# Designing a minibinder against an HNH domain-containing protein

A phenylalanine on one of the target's helices marked this site, its aromatic ring offering a hydrophobic surface among arginines and small alanines. The target was an HNH domain-containing protein from Pseudomonadota, possibly a single domain of it, and the binder was a helical minibinder of 65 residues. All structures and binding effects described here were predicted by a model, and none was measured in an experiment.

Target sequence: MATNLHSNSYCEAWVKGKWVSVSVESARTRPALSVRCLECHGPIVLMRAGRNNTTRAHAEHRPGHSGCSLGHYFDGTKTLHPQQITTPAVTTNALPENEVVIEDDESAFPEGTVKYKQHKYLERDGAISRRAKAQRFADTGSLECEVCGTDFAIRYGDLGRGFIEAHHKIPVSQLAGTKKTKVEDLALVCSNCHRMLHRGDPLLSVEQLKMAYVAAR

Starting binder: MAYLEVAKQVLSEENLEVFKETVEAFEKRGYSMENEENQYIQGLYFFGDPAQAEHFRELVEEYLQ

Modelled complex:
Amino acid sequence: MATNLHSNSYCEAWVKGKWVSVSVESARTRPALSVRCLECHGPIVLMRAGRNNTTRAHAEHRPGHSGCSLGHYFDGTKTLHPQQITTPAVTTNALPENEVVIEDDESAFPEGTVKYKQHKYLERDGAISRRAKAQRFADTGSLECEVCGTDFAIRYGDLGRGFIEAHHKIPVSQLAGTKKTKVEDLALVCSNCHRMLHRGDPLLSVEQLKMAYVAAR
Amino acid sequence: MAYLEVAKQVLSEENLEVFKETVEAFEKRGYSMENEENQYIQGLYFFGDPAQAEHFRELVEEYLQ
């Protein structure tokens, strides 16, 4: 069964004398691992997943290469990277073969390949977080942190519009497996306050943090 | 309008309902959703990611061609 791993969520790693496909998420846990772009074989850095956007852990070219369809600056014509890596200068830790991710076969999804990728990309966030934001905007005209009042749209303009973190007031692990998250189970908080909630052990409640914030003013 | 037709083509039923709720939220706050800039701004709020909002705007432009 052929699988095509053609995305920037995957890369190739040097394992026991050969290049094998692995996820960037897995490869990031092994800092000594030699890696390259799976398409153009160029040098890459392994980026961690984005917290508030749907960007997964992914590979980015260093230096950039316009001849790679996995790169930000692809010009439409595929070429190998000018600095392609055929054998690494230093052989390092081998990945277990059970961590090799089979490449997806793009021919298995011929109908609407562009629409299918667009659908998955645009559907990365869950509806419940989006509904909480919609209700907040309907009620107030803004997305302000429930603790400190920060509005990223005011602070950063368009870059910050729609940006706020959803925090589960009740840890998801404490919800019974059949119970669904409701809008009232979420609090909308800025990144700073979200990190402050996690400084508690056990985690601070949103109300505890808000009370502390107000008291310190 | 093309904005809603594209949303119907690319969003799941559940996210489409939230997309429409966000449009209604903008109209409640006085934003005309016939305005392309307001459509883009609503996209920033719905998607929560400028790259996704810009991508969606490009799909709408493609639909109108």

At the start, target Phe137 was surrounded by binder Phe26, Arg29, Tyr31 and Tyr45. Binder helix 2 ran along target Ala127 to Ala138, helix 3 reached target Arg161, and helix 4 lay against target Tyr121 and Leu122. Each trial changed the best binder so far, called the parent. Numbered helices always refer to the binder, and residue numbers above 65 to the target.

## Helix 2 and the Tyr121 face

Trial 1 combined p.Val18Ile, p.Ile41Gln and p.Ala51Glu, and predicted binding was reduced. On helix 2, Ile18 met the same target residues as valine had: Ala127, Arg130 and Arg131. On helix 3, Gln41 added hydrogen bonds to Asp158 and Arg161, while position 51 on helix 4 still only grazed Tyr121. The binder shifted, however, and its Lys28 and Arg29 lost packing around target Phe137 and Ala138, which may have outweighed the new bonds.

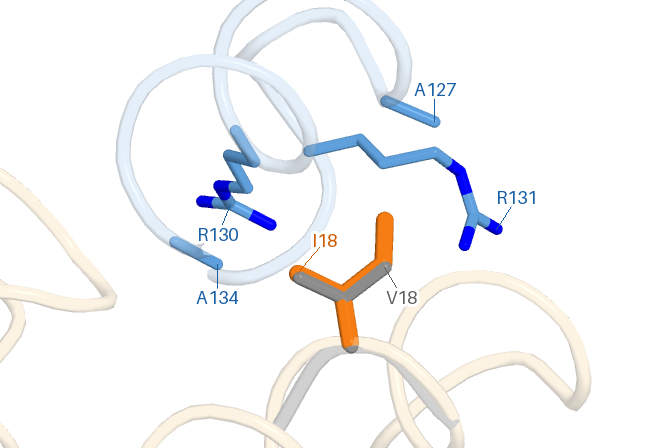
The p.Val18Ile change beside target Ala127, Arg130 and Arg131, with the old binder laid onto the new pose, the old side chain gray, the new one orange and target residues blue. Only one of the repeated predictions is pictured each time, with dashes for its possible hydrogen bonds; the text follows the consensus of the predictions, so the two can differ.

Trial 2 made p.Thr22Trp, p.Ala51Glu and p.His55Leu, giving a better predicted binder. Thr22 on helix 2 had scarcely reached target Ala134. Tryptophan lay against Lys133, Ala134 and Phe137 and hydrogen-bonded to the Arg130 backbone, a role suited to its broad ring and NH group. Binder Lys28 also gained a salt bridge to Asp139. On helix 4, Leu55 gave up histidine's packing against Tyr121 and Leu122, and Glu51 made no lasting contact. Tryptophan was thus the likeliest contributor, though it was not tested alone. All three changes were carried into the new parent.

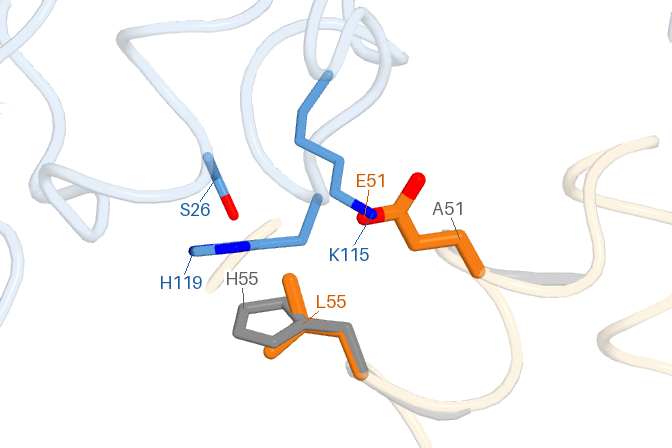
The p.His55Leu and p.Ala51Glu changes, with target Ser26, Lys115 and His119.

Trial 3 paired p.Phe47Met with p.Gln52Leu and left predicted binding essentially unchanged. Met47 on helix 3 lost the phenylalanine's contact with target Leu122. Leu52 on helix 4 lost glutamine's hydrogen bond to Tyr121 and its packing against Tyr121 and Leu122. These contacts seemed dispensable in this combination, and the parent was kept.

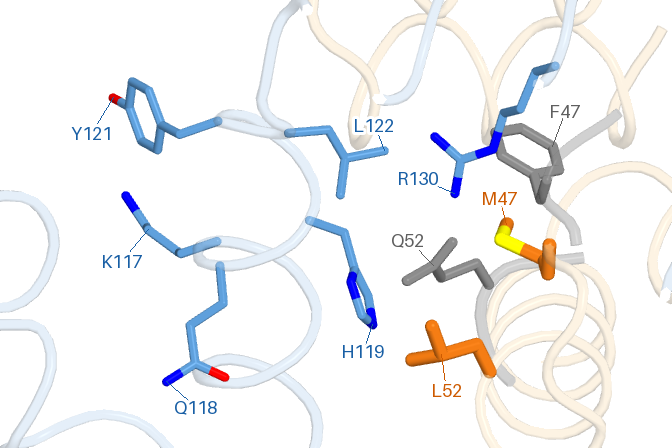
The p.Gln52Leu and p.Phe47Met changes near target Tyr121, Leu122 and Arg130.

With p.Leu11Met and p.Leu55Met, trial 4 was about as likely to bind as the parent, by the model. Loop residue 11 let go of target Glu123, while Met55 found Phe109 and binder Glu17 formed a salt bridge with Arg131. Gains and losses may have balanced, and the parent stayed in place.

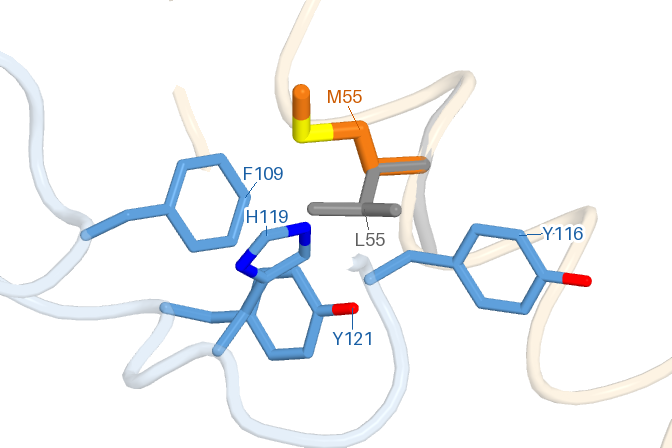
The p.Leu55Met change among target Phe109, Tyr116, His119 and Tyr121.

## Along the target from Glu123 to Asp139

Trial 5 introduced p.Leu11Ala, p.Glu14Pro and p.Lys28Leu, and predicted binding was greatly reduced. In the parent, Leu11 touched target Glu123, Glu14 touched Ala127, and Lys28 paired with Asp139. The variant could not be placed reliably, so its contacts were unknown. Leucine could not have kept the salt bridge, and proline may have disturbed the beginning of helix 2.

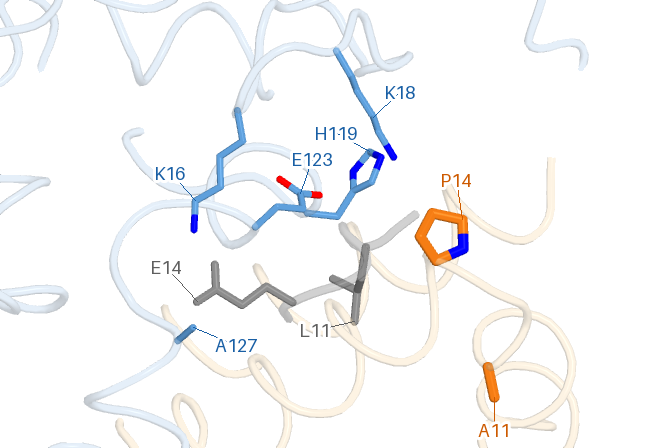
The p.Leu11Ala and p.Glu14Pro changes laid onto the parent's pose, near target His119, Glu123 and Ala127.

The design in trial 6, with p.Trp22Asp and p.Leu55Phe, was expected to be a much weaker binder. No dependable complex emerged. Since Leu55 had made no stable contact, suspicion fell mainly on position 22, where a short, charged aspartate would poorly replace a ring covering target Ala134 and Phe137.

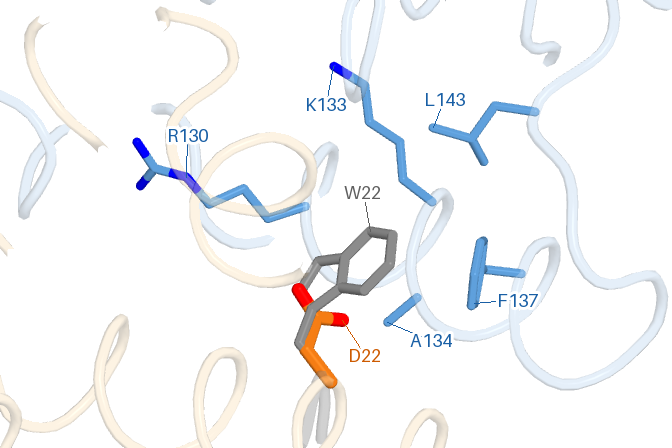
The p.Trp22Asp change laid onto the parent's pose, with target Arg130, Lys133, Ala134 and Phe137.

Trial 7 made p.Asn15Asp and p.Trp22Thr, producing a far poorer predicted binder. Threonine again only brushed target Ala134, and the tryptophan's packing and backbone bond were gone. On helix 2, Asn15 had lightly touched the stretch from Glu123 to Arg130, whereas Asp15 hydrogen-bonded to target Tyr10. The shifted binder also reached target Ser23, Glu25 and Arg30, but these new bonds evidently did not compensate.

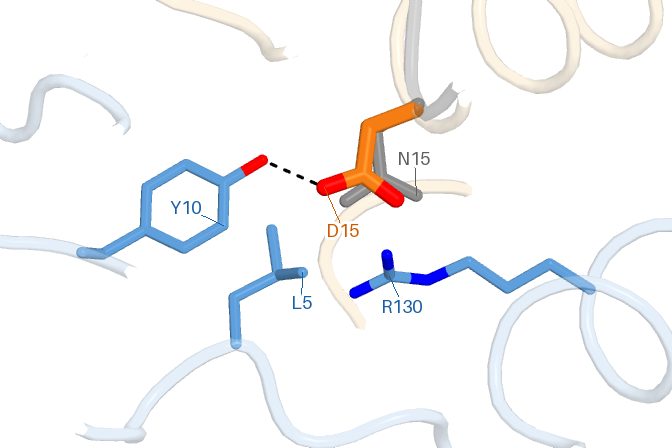
The p.Asn15Asp change with target Leu5, Tyr10 and Arg130.

In trial 8, p.Leu11Arg, p.Phe47Gln and p.Gln65Tyr made the design much less likely to bind, by the model. Polar side chains replaced hydrophobic ones that had rested on target Glu123 and Leu122, while terminal Gln65 had had no regular partner. The variant's position was uncertain. Those same contacts had been lost without evident cost in trials 3 and 4, so their loss alone did not explain the result.

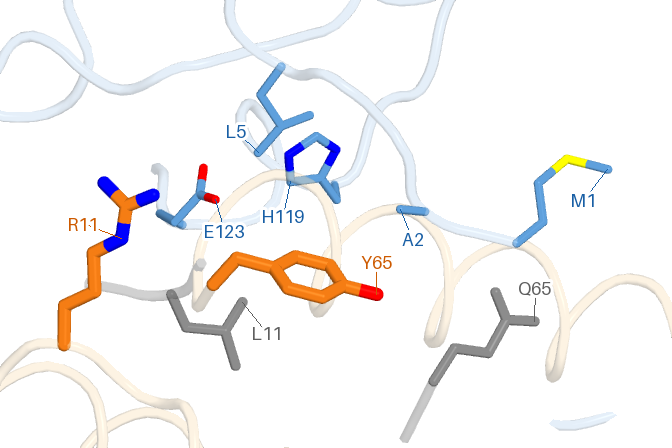
The p.Gln65Tyr and p.Leu11Arg changes laid onto the parent's pose, with target Met1, Leu5, His119 and Glu123.

Trial 9 combined p.Val18Thr, p.Phe26Val and p.Leu59Ala, and predicted binding was sharply reduced. Val18 had lain against target Ala127, Arg130 and Arg131, and Phe26, further along helix 2, against Phe137. Leu59 on helix 4 had not engaged the target. With no trustworthy pose to inspect, one could only infer that removing so much hydrophobic surface harmed the interface or the binder's own core.

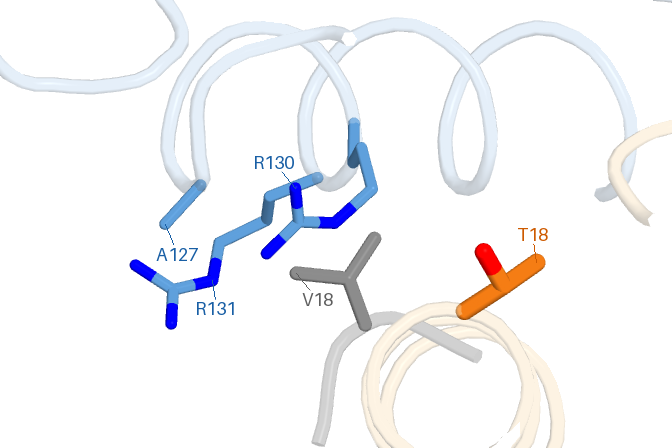
The p.Val18Thr change beside target Ala127, Arg130 and Arg131.

## Around Arg130 and its neighbors

Trial 10 tested p.Ser12Pro, p.Glu14Asp and p.Phe46Arg, yielding a far poorer predicted binder. Loop residue Ser12 had skimmed target Glu123, and Glu14 had touched Ala127. Phe46 on helix 3 had held Arg130 through both packing and a backbone hydrogen bond. The model found no convincing placement, perhaps partly because Arg46 would bring a positive charge up against that target arginine.

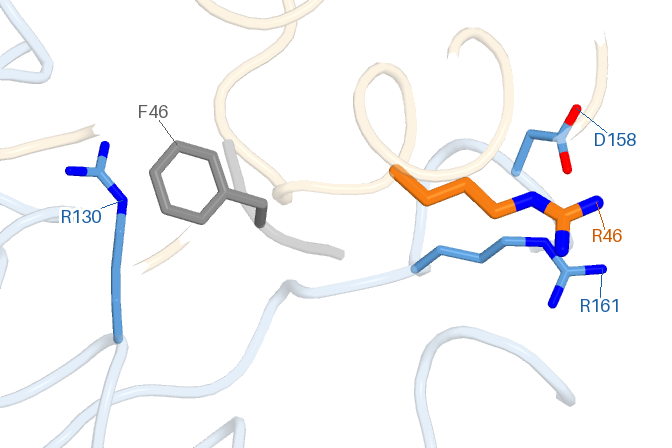
The p.Phe46Arg change laid onto the parent's pose, with target Arg130, Asp158 and Arg161.

After p.Ala25Gln and p.Gln52Glu in trial 11, a much weaker binder was expected. Ala25 on helix 2 had fitted against target Ala138, where glutamine may have been too bulky. Glu52 would place a charge where neutral glutamine had met Tyr121 and Leu122. Both explanations remained tentative, as the variant had no reliable pose.

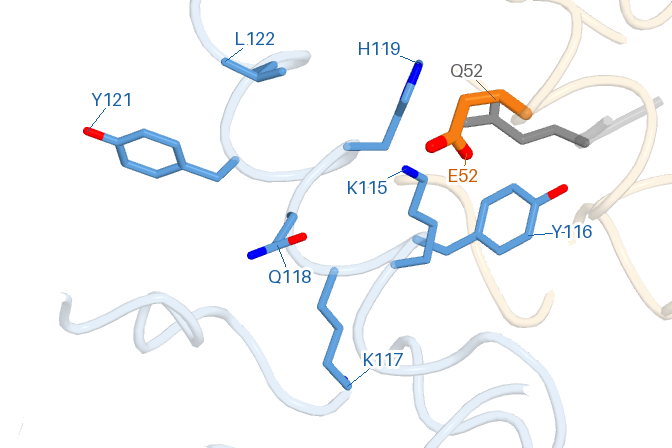
The p.Gln52Glu change near target Gln118, His119, Tyr121 and Leu122.

Trial 12 brought together p.Asn15Asp, p.Trp22Leu and p.Gln52Val, and predicted binding was greatly reduced. Leu22 still reached target Ala134 and Phe137 but lacked the Lys133 contact and the bond to the Arg130 backbone. Val52 left Tyr121 and Leu122, and helix 2 lost packing at Ala127, Arg131 and Ala138. A new salt bridge from Asp15 to Arg130 did not rescue the design. Hydrophobicity alone seemed insufficient at position 22.

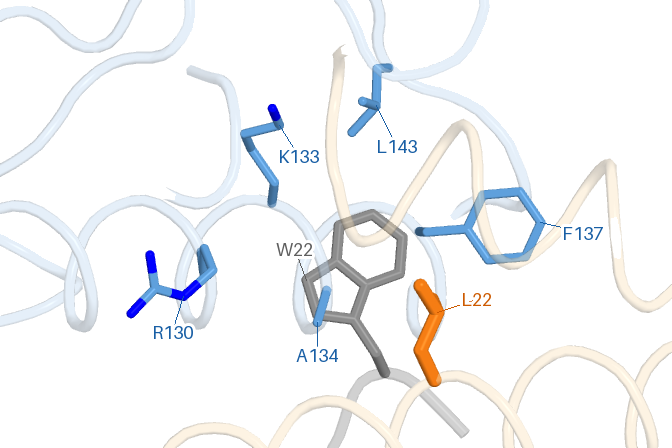
The p.Trp22Leu change with target Arg130, Lys133, Ala134 and Phe137.

The helix 3 changes p.Leu44Val and p.Phe47Leu made trial 13 far less likely to bind, by the model. Leu44 had rested against target Asp158 and Arg161, and Phe47 against Leu122, but the variant's contacts could not be determined. Valine is shorter than leucine and less suited to a helix, which may have mattered, although the contacts did not explain so large an effect.

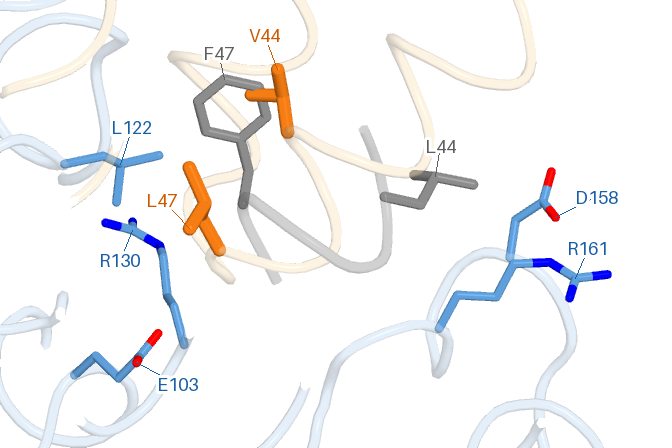
The p.Phe47Leu and p.Leu44Val changes laid onto the parent's pose, with target Leu122, Arg130, Asp158 and Arg161.

Trial 14 paired p.Val18Thr with p.Glu51Phe and gave a poorer predicted binder. Thr18 kept target Arg130 and Arg131 but lost Ala127, while position 51 had no persistent contact before or after. Threonine resembles valine in shape, so its hydroxyl may have been unwelcome against the hydrocarbon stems of the arginines. An effect of Phe51 could not be excluded.

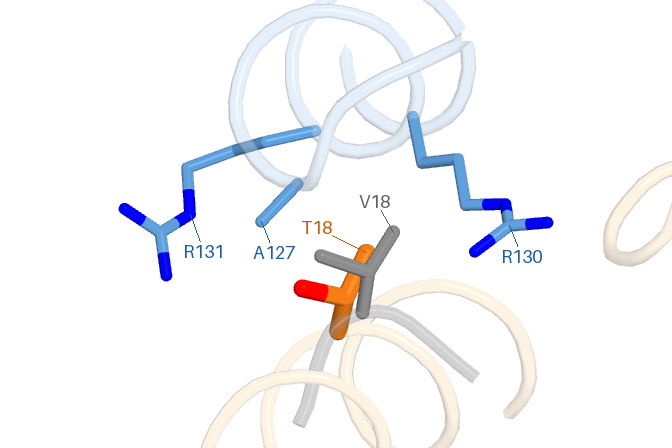
The p.Val18Thr change against target Ala127, Arg130 and Arg131.

In trial 15, p.Trp22Tyr and p.Glu62Arg greatly reduced predicted binding. Tyrosine preserved the packing against target Lys133, Ala134 and Phe137 but not the hydrogen bond to the Arg130 backbone. Binder Arg29 gained bonds to the target backbone, while Val18, Glu21 and Lys28 lost packing. Position 62 on helix 4 stayed clear of the target in both designs, suggesting that tryptophan's particular shape and NH mattered beyond aromaticity.

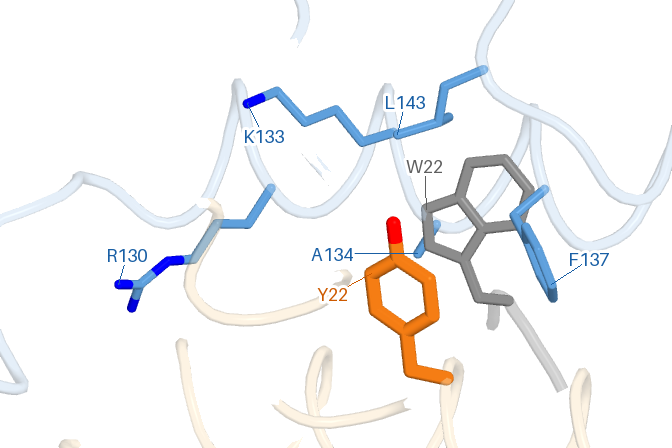
The p.Trp22Tyr change with target Arg130, Lys133, Ala134 and Phe137.

## The flanks at Leu122 and Arg161

Trial 16 made p.Glu14Met and p.Glu51Leu, and the design was expected to be a far weaker binder. Glu14 had touched target Ala127, Glu51 had lacked a stable partner, and the variant could not be positioned with confidence. These sparse contacts explained little, though removing negative charge may have lessened attraction to a site rich in arginine and lysine.

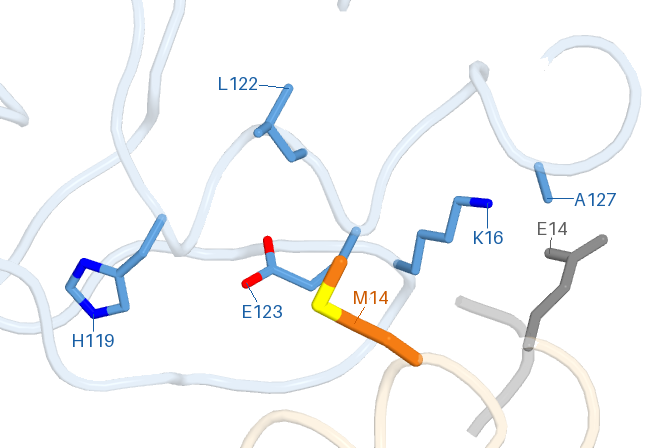
The p.Glu14Met change laid onto the parent's pose, near target Leu122, Glu123 and Ala127.

With p.Val10Phe, p.Asn15Glu and p.Ala25Ser, trial 17 was much less likely to bind, by the model. Val10 on helix 1 and Asn15 had both lightly touched target Glu123, and Ala25 had sat against Ala138. No credible pose was obtained. Crowding by phenylalanine, repulsion between glutamates and a hydroxyl at a nonpolar contact were all possible causes.

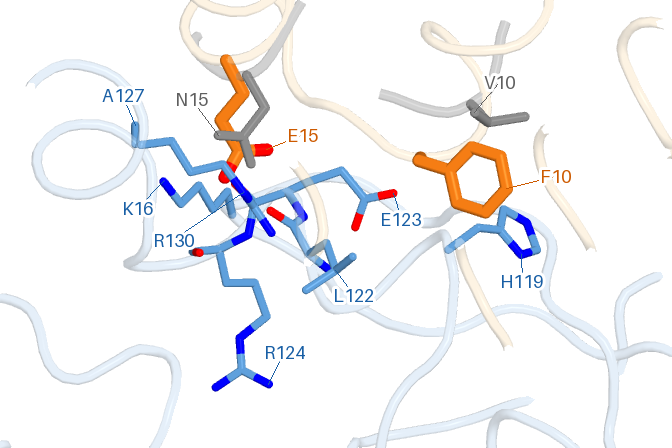
The p.Asn15Glu and p.Val10Phe changes laid onto the parent's pose, with target His119, Glu123, Ala127 and Arg130.

Trial 18 combined p.Leu44Gln and p.Leu55Met, and predicted binding was improved. Gln44 gave up leucine's contact with target Asp158 but stayed against Arg161 and added a hydrogen bond to it, as suits an amide beside arginine. Flexible Met55 reached Gln118, Tyr121 and Leu122, which Leu55 had not. As the pose adjusted, binder Trp22 gained Leu143, Val10 regained Leu122 and Glu17 paired with Arg131, while Pro50 left Leu159. Met55 had brought no net gain in trial 4 alongside a different change, so neither change could be credited alone. Both were kept.

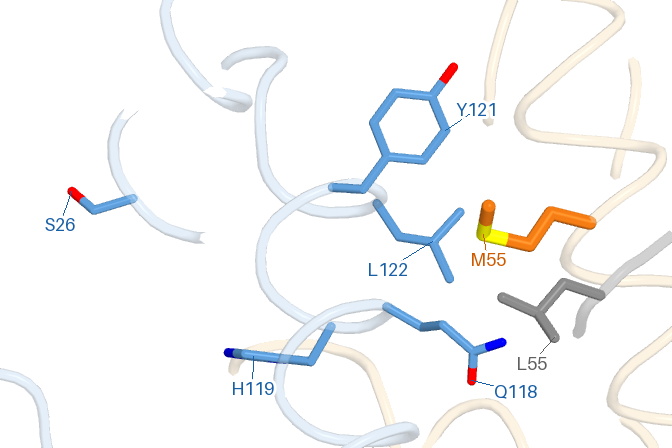
The p.Leu55Met change beside target Gln118, His119, Tyr121 and Leu122.

## The whole interface

The best design overall came from trial 18 and differed from the start by p.Thr22Trp, p.Leu44Gln, p.Ala51Glu and p.His55Met. It was a far better predicted binder than the starting design, with a confidently modelled interface.

Final binder: MAYLEVAKQVLSEENLEVFKEWVEAFEKRGYSMENEENQYIQGQYFFGDPEQAEMFRELVEEYLQ

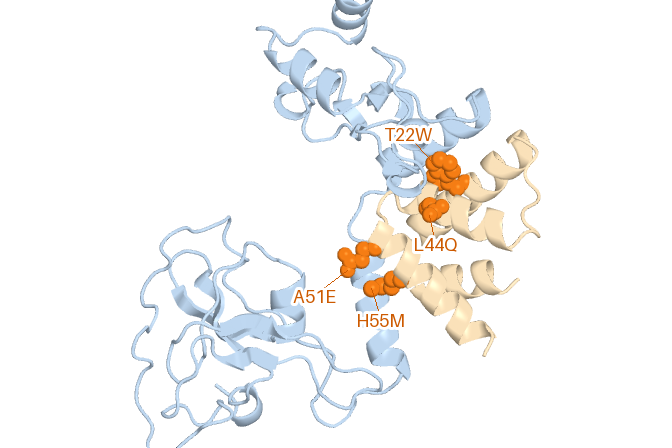
The whole final complex, with the target pale blue, the binder pale orange and the side chains that differ from the start as orange spheres.

The predictions most consistently favored tryptophan at binder position 22, covering target Lys133, Ala134, Phe137 and Leu143 while bonding to the Arg130 backbone. Around it, the favored design kept nonpolar Val18, small Ala25, aromatic Phe26, Tyr31 and Tyr45 against Phe137, and Phe46 against Arg130. Its flanks offered a hydrogen-bonding glutamine at 44 to Arg161 and a long, hydrophobic methionine at 55 to Tyr121 and Leu122. Charges were complementary, with binder Glu17 and Glu21 facing Arg131 and Lys28 facing Asp139.

The predictions disfavored every design that replaced Trp22, even with leucine or tyrosine. They also went against designs that altered Val18, Ala25, Glu14 or Asn15, shrank Phe26 or Leu44, or put arginine at 46, although each of these changes came with others. New polar contacts generally did not make up for lost packing along helix 2.